# Side-chain changes in a minibinder against a putative radical SAM protein

Target, a putative radical SAM protein from Eubacteriales (possibly a single domain): MSELNQIKPVWIEFGLQTIHEKTADFIRREFSLACYETAVTALHTCKIPVITHVILGLPGETKQDMLDTVNYVAHSTVSGVKLQLLHVLSDTDLADYYEQHPFPLFTLEEYCDFIADCLELLPPSMVVHRITGDGPRALLLAPRWSTDKKRVLNTIRKRLQERKTYQGSKFQS

Starting binder, 77 residues: HRRDEEEEIEEIVDVIKRALRILAEASKGRGSSFVIIVSFRSKDEIVRIDLSALHSEDDIREFARELRRRLREAARQ

Backbone model:
Amino acid sequence: MSELNQIKPVWIEFGLQTIHEKTADFIRREFSLACYETAVTALHTCKIPVITHVILGLPGETKQDMLDTVNYVAHSTVSGVKLQLLHVLSDTDLADYYEQHPFPLFTLEEYCDFIADCLELLPPSMVVHRITGDGPRALLLAPRWSTDKKRVLNTIRKRLQERKTYQGSKFQS
Amino acid sequence: HRRDEEEEIEEIVDVIKRALRILAEASKGRGSSFVIIVSFRSKDEIVRIDLSALHSEDDIREFARELRRRLREAARQ
């Protein structure tokens, strides 16, 4: 009886991506930050877990812009976050834009260092579901190094060890 | 048991229907759409929802019927 009540909680995932409205407009996110915040608060009150998606490396965003988004999520009521490296995938509007207006992309080392920065800001209790990019490998135009997911994850772990740091080490409640 | 599976599916559908009502209210008057990803931990299935298509309780009921169908199929795989 109680086993059925404990089995397999359902959760909702939101594509927030960024808190910066200029960037949100560029990626055509169809809801405001205020709408997102209202929804997340109401879902939390109803005890529905939320995982928020963040894209790292969007055109026009600085590292501080991205850390602002990560810090915003860190102080929210969501249960987890997906940190997604920006992938330029063929047959997308982003690919067309990138071809005509190349913008800088993370190198492997820059990304792994930046992920360490992000993890330091996230509370220890927050689940980090993804720290790599998304999308089919066959469509990936850039960055190419992200196809080696084992190397990326190992490099991140190595950087955390070298830095002697951990998730939540700089989280200020 | 098959009955236990159906009870689990109905609990999931009920939670999602409540979430959709919350989200529809949060987006009130904006003409906004959300993409909501619904994931089962034991399955890799992702159900994507465009809130711009959910204008009434009838729309939510139609979504719930489709969600039940997908969950039953996923449980058989």

The target site combined a largely nonpolar helical surface (Cys35, Thr38, Ala39, Ala42, Leu43, Cys46), a strand (Trp11 to Phe14) and loops bearing Pro9, Val10, Glu30, Phe31, Ser32 and Ile48. The binder faced it with its first helix, its first strand and the loop between them.

Every structure and binding outcome described here was computed, and none was measured. Each round altered the best design so far, termed the template, and was judged against it. All changes were in the binder.

## Round 1: I36L and R41D

In the binder's first strand, Ile36 lay against target Ile12, while Arg41 had no lasting partner. The variant was predicted to be a compromised binder and was dropped. It could not be placed reliably on the target, so its contacts offered no explanation. Leucine favors strands less than isoleucine does, but the charge reversal could equally have been responsible.

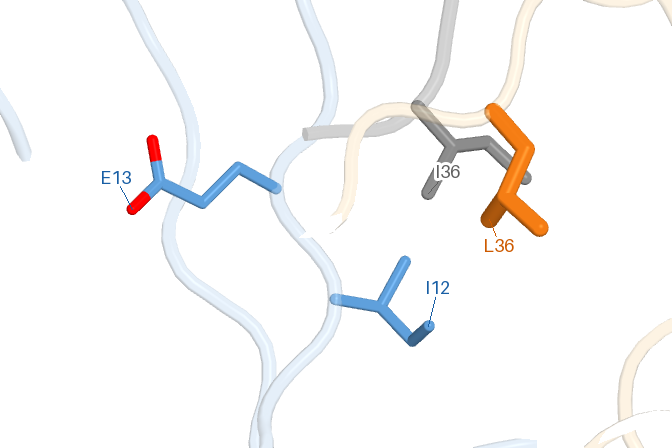
I36L is shown near target Ile12 and Glu13, with the old side chain in gray, the new one in orange and target residues in blue. Here and below, any dashes link polar atoms that lie close in one sampled model; the text counts only contacts that most of the models share.

## Round 2: A26W

Ala26, in the binder's first helix, rested on target Thr38 and Ala39. The change had no net effect on predicted binding and was not retained. Tryptophan touched target Cys35 and Thr38, suggesting that the position had room for bulk but that the ring merely traded one contact for another.

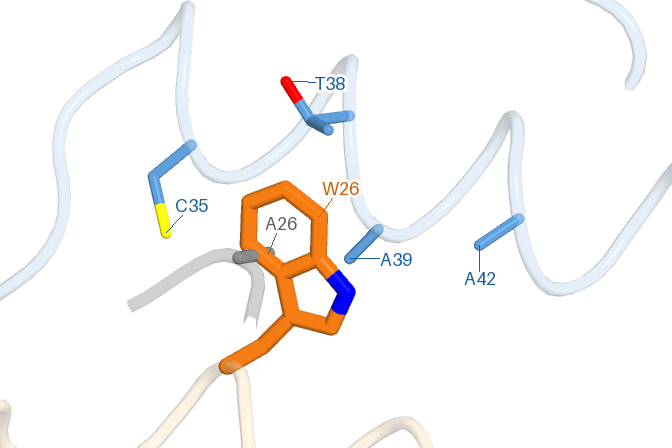
A26W is shown with target Cys35, Thr38, Ala39 and Ala42.

## Round 3: D4N and S27E

In the same helix, Asp4 made no consistent contact and Ser27 grazed target Cys35. Once both were changed, the modelled interaction was undermined, and the template stood. No dependable pose emerged. A carboxylate at position 27 may have suited the nonpolar surface poorly, although neither change was tested alone.

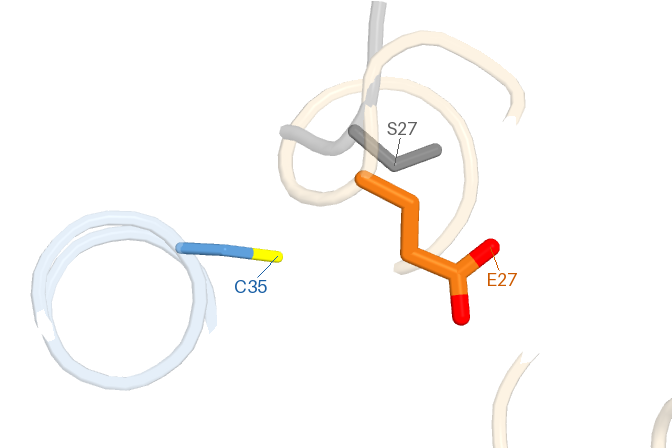
S27E is shown beside target Cys35.

## Round 4: S32E and R41P

Neither Ser32, in the binder's loop, nor Arg41, in its strand, engaged the target steadily. The variant behaved as an improved binder in the prediction and became the template. Glu32 lay against target Phe31 and Cys35 and hydrogen-bonded to target Ser32, while Pro41 met target Pro9. Binder Glu8 and Ile12 also gained contact with target Ile7. Both changed positions had acquired partners, so either could have supplied the benefit.

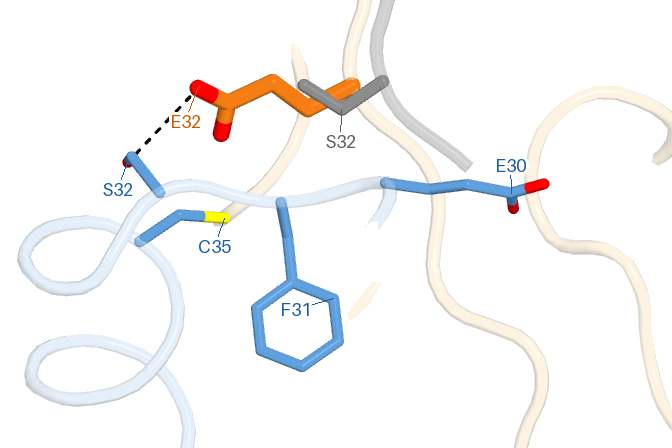
S32E is shown with target Glu30, Phe31, Ser32 and Cys35.

## Round 5: R18W

Binder Arg18, in the first helix, only brushed target Cys46. Its replacement impaired predicted binding and was discarded. The variant had no trustworthy pose, which left the cause open; a rigid indole may have fitted this margin less easily than a flexible, charged chain.

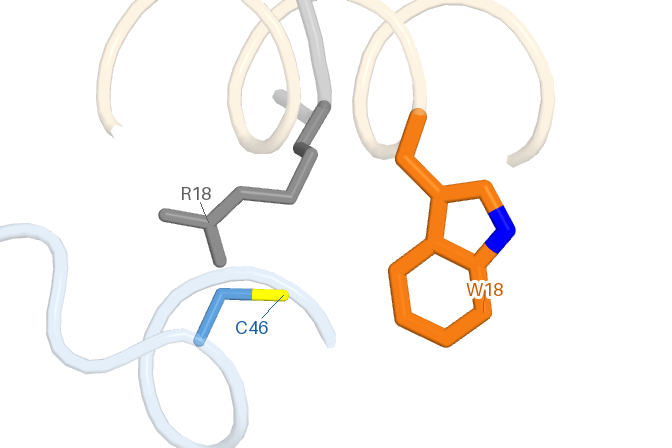
R18W is shown beside target Cys46.

## Round 6: S33D and F34Y

In the binder's loop, Ser33 hydrogen-bonded to target Glu30, including backbone to backbone. Phe34 nestled among target Phe14, Phe31, Cys35, Tyr36 and Ala39. With both replaced, the computed interaction was severely undermined, and the variant was rejected. Its position on the target was uncertain. Plausibly, aspartate repelled target Glu30, the tyrosine hydroxyl was unwelcome in a nonpolar pocket, or both.

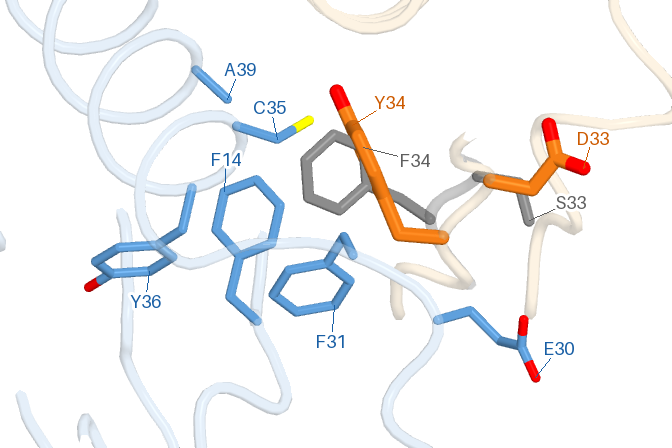
F34Y and S33D are shown with target Phe14, Glu30, Phe31, Cys35, Tyr36 and Ala39.

## Round 7: L23I and V38I

Leu23 of the binder's helix contacted target Phe14, and Val38 of its strand skimmed target Val10, Trp11 and Ile12. The variant was modelled as a poorer binder and was not kept. Ile23 touched target Ala39 instead of Phe14, while Ile38 remained as marginal as valine. Branching next to the backbone may have spoiled the fit at position 23, though the two effects were not separated.

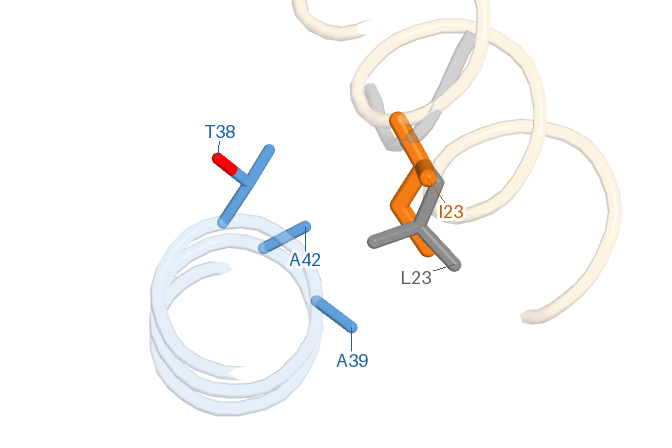
L23I is shown with target Thr38, Ala39 and Ala42, with the old binder overlaid on the new pose.

## Round 8: E5Q and A26I

In the binder's helix, Glu5 made glancing contact with target Leu4, and Ala26 sat on target Thr38 and Ala39. Predicted binding was enhanced, and the variant became the template. Gln5 had no steady partner, whereas Ile26 kept both of alanine's. Binder Arg30 gained target Ala34, and binder Ile22 lost target Ala42. Isoleucine may have filled the space while preserving the Ala39 contact that tryptophan had given up, but a contribution from E5Q could not be excluded.

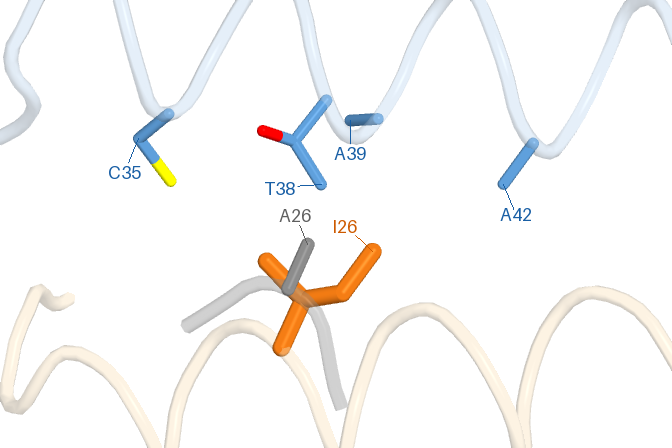
A26I is shown with target Cys35, Thr38, Ala39 and Ala42.

## Round 9: R2H and E8R

Near the start of the binder's helix, Arg2 had no regular partner and Glu8 grazed target Ile7. After both changes, the predicted interaction was preserved at about the same level, and the template stayed. Neither new residue engaged the target consistently, which suggested that charge mattered little here.

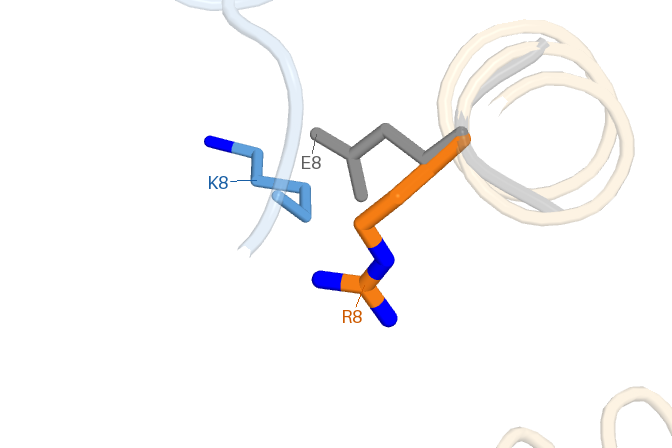
E8R is shown near target Lys8, with the old binder overlaid on the new pose.

## Round 10: P41L and Q77T

Binder Pro41 rested on target Pro9 and Trp11, while the terminal Gln77 had no stable contact. The variant was predicted to be equivalent to the template and was not adopted. Leu41 leaned on target Lys8 instead, and Thr77 remained unengaged. Proline thus appeared dispensable when another nonpolar residue could reach this target loop.

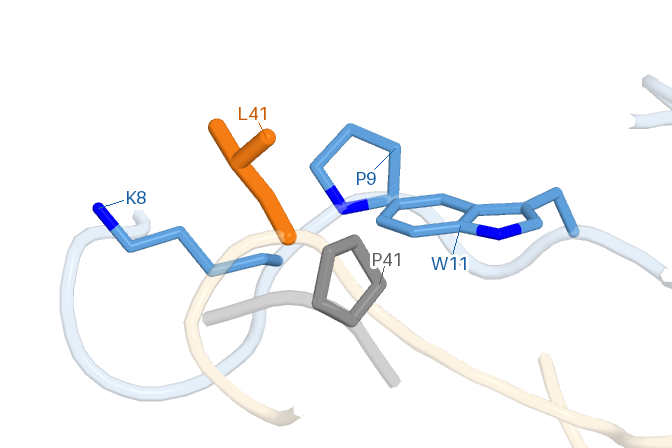
P41L is shown with target Lys8, Pro9 and Trp11.

## Round 11: L23F and S33Q

In this template, binder Leu23 contacted target Ala39 and Leu43, and binder Ser33 lightly touched target Glu30 and Phe31. A large impairment of predicted binding followed, and both changes were dropped. Phe23 additionally reached target Ile12 and Phe14, and Gln33 lay against target Glu30 with a backbone hydrogen bond. Binder Ile22 regained target Ala42, but binder Arg30 lost target Ala34 and Cys35. The ring may have wedged the helix out of position, although S33Q could also have been costly. Broader contact did not imply a better fit.

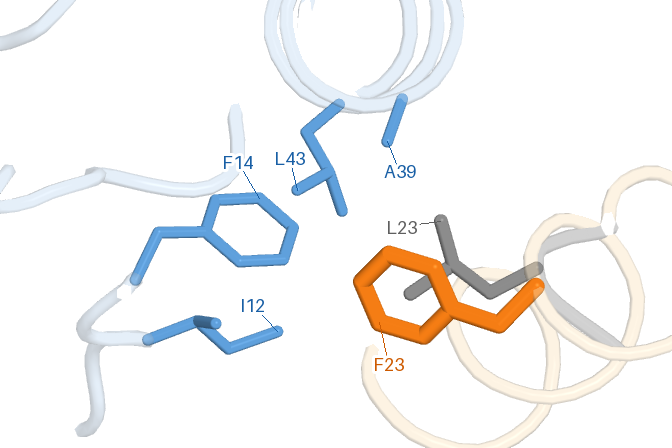
L23F is shown with target Ile12, Phe14, Ala39 and Leu43.

## Round 12: E8Q

Binder Glu8 lay at the fringe of the interface, just reaching target Ile7. Once it became glutamine, the modelled interaction was essentially unchanged, and the template was retained. Gln8 made the same light contact. Elsewhere, binder Asp44 formed a salt bridge with target Arg130, and binder Ile12 lost target Ile7. Position 8 again seemed indifferent to charge.

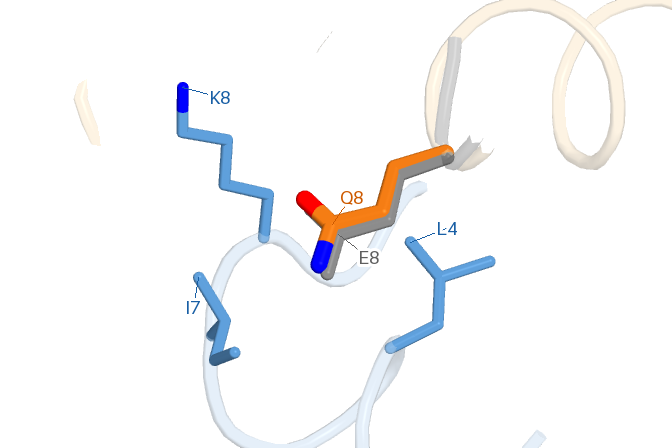
E8Q is shown with target Leu4, Ile7 and Lys8, with the old binder overlaid on the new pose.

## Round 13: F34A and V38A

Binder Phe34 occupied the pocket formed by target Phe14, Phe31 and Cys35, while binder Val38 skimmed target Val10 and Trp11. The variant was computed to be a severely compromised binder and was discarded. No reliable complex was obtained. Emptying the pocket was the likelier cause, though shortening Val38 might also have weakened the binder's own fold.

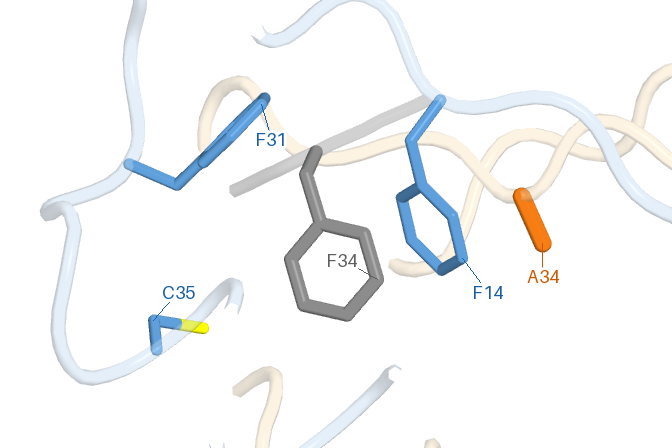
F34A is shown with target Phe14, Phe31 and Cys35, with the variant overlaid on the earlier design's pose.

## Round 14: E8N and L23I

In the binder's helix, Glu8 brushed target Ile7, and Leu23 sat against target Ala39 and Leu43. The pair of changes impaired predicted binding and was not carried forward. Asn8 met target Leu4, and Ile23 touched target Phe14 and Leu43. Binder Phe34 gained target Tyr36 and Ala39, while binder Ile12 lost target Ile7. Because position 8 had tolerated other residues and L23I had also featured in the decline of round 7, isoleucine was the likelier cause.

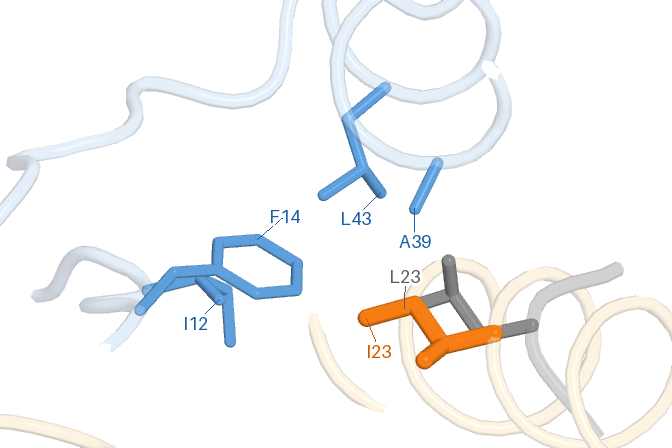
L23I is shown with target Ile12, Phe14, Ala39 and Leu43.

## Round 15: F34L

Phe34 of the binder's loop was seated against target Phe14, Phe31 and Cys35. With leucine in its place, the predicted interaction was strengthened, and the variant became the template. Leu34 kept the same partners, although binder Ile12 lost target Ile7 and binder Ile36 lost target Ile12. The contacts therefore did not explain the gain. Taken with the tyrosine and alanine variants, the result suggested a pocket best suited to a medium-sized nonpolar group.

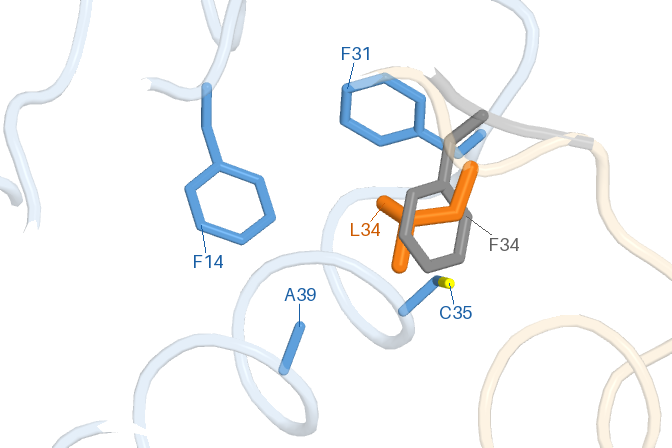
F34L is shown with target Phe14, Phe31, Cys35 and Ala39.

## Round 16: I36V and S39A

In the binder's strand, Ile36 contacted target Phe14. Ser39 paired through its backbone with target Trp11 and hydrogen-bonded to target Glu13. The variant was predicted to bind less well and was set aside. Val36 touched target Ile12 and Phe14. Ala39 of the binder kept the backbone pairing and lay against target Trp11 and Glu13, but lacked the hydrogen bond to the latter. Binder Ile16 also lost target Ile12. The missing hydroxyl was a plausible cause, as was the smaller residue at position 36.

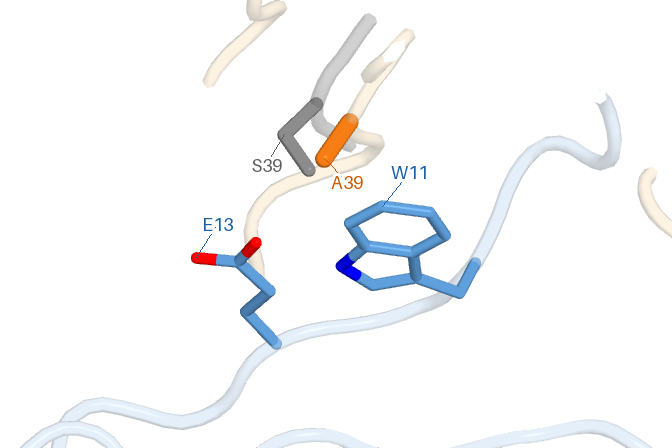
S39A is shown with target Trp11 and Glu13.

## Round 17: A19G and V35P

Ala19 of the binder's helix touched target Ile48, and Val35 of its loop grazed target Phe31. The changes enhanced predicted binding, and the variant became the template. Gly19 only skimmed target Leu43 and Ile48, whereas Pro35 lay against target Glu30 and Phe31. Binder Ile16 exchanged target Ile12 for Ile48, binder Ser33 hydrogen-bonded to target Glu30, and binder Ile36 regained target Ile12; binder Ile22 lost target Cys46. Proline may have stiffened the loop in a useful shape, or glycine may have let the helix settle differently.

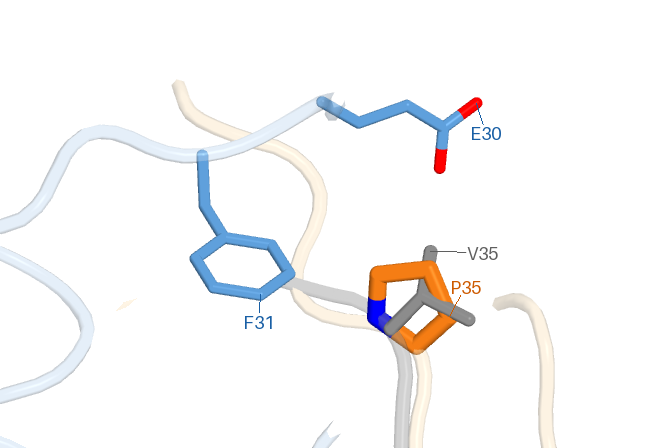
V35P is shown with target Glu30 and Phe31.

## Final design

The best design came from round 17 and carried E5Q, A19G, A26I, S32E, F34L, V35P and R41P. It was predicted to bind far better than the starting design, and its interface was modelled with confidence.

Final binder: HRRDQEEEIEEIVDVIKRGLRILAEISKGRGESLPIIVSFPSKDEIVRIDLSALHSEDDIREFARELRRRLREAARQ

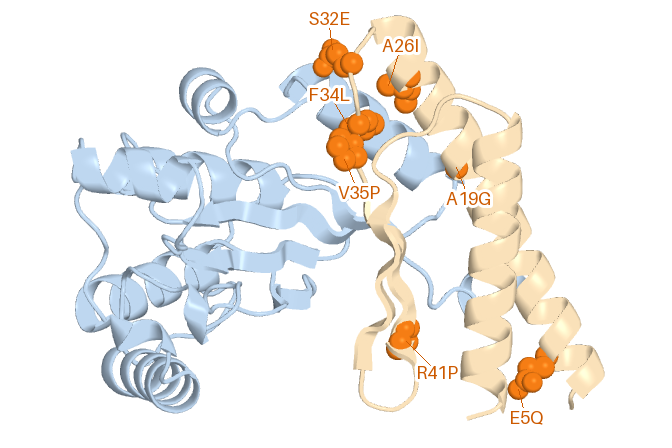
The whole final complex is shown with the target in pale blue, the binder in pale orange and side chains that differ from the start as orange spheres.

## What the predictions favor against this target

The predictions favored an aliphatic face on the binder's helix. Ile12, Val15 and Ile16 together covered target Pro9, Val10 and Ile48, while Leu23 met target Phe14, Ala39 and Leu43, and Ile26 met target Thr38 and Ala39.

In the binder's loop, the clearest preference, isolated by a single change, was for leucine over phenylalanine at position 34, against target Phe14, Phe31 and Cys35. Around it, the favored design had Arg30 and Glu32 hydrogen-bonding to target Ser32, Ser33 bonding to target Glu30, and Pro35 against target Glu30 and Phe31.

The binder's strand paired through the backbones of Ile37 and Ser39 with target Glu13 and Trp11. The models favored keeping Ile36 against target Ile12 and Phe14, a hydroxyl at position 39 for target Glu13, and proline or leucine at position 41. Binder Phe40 and Ile46 added nonpolar contact with target Val10 and Trp11, respectively.

The predictions argued against tryptophan at binder position 18 and, less directly because the changes came in pairs, against isoleucine or phenylalanine at 23, glutamate at 27, aspartate or glutamine at 33, tyrosine or alanine at 34, and leucine or valine at 36. Changes at the peripheral positions 2, 8 and 77 brought no predicted benefit.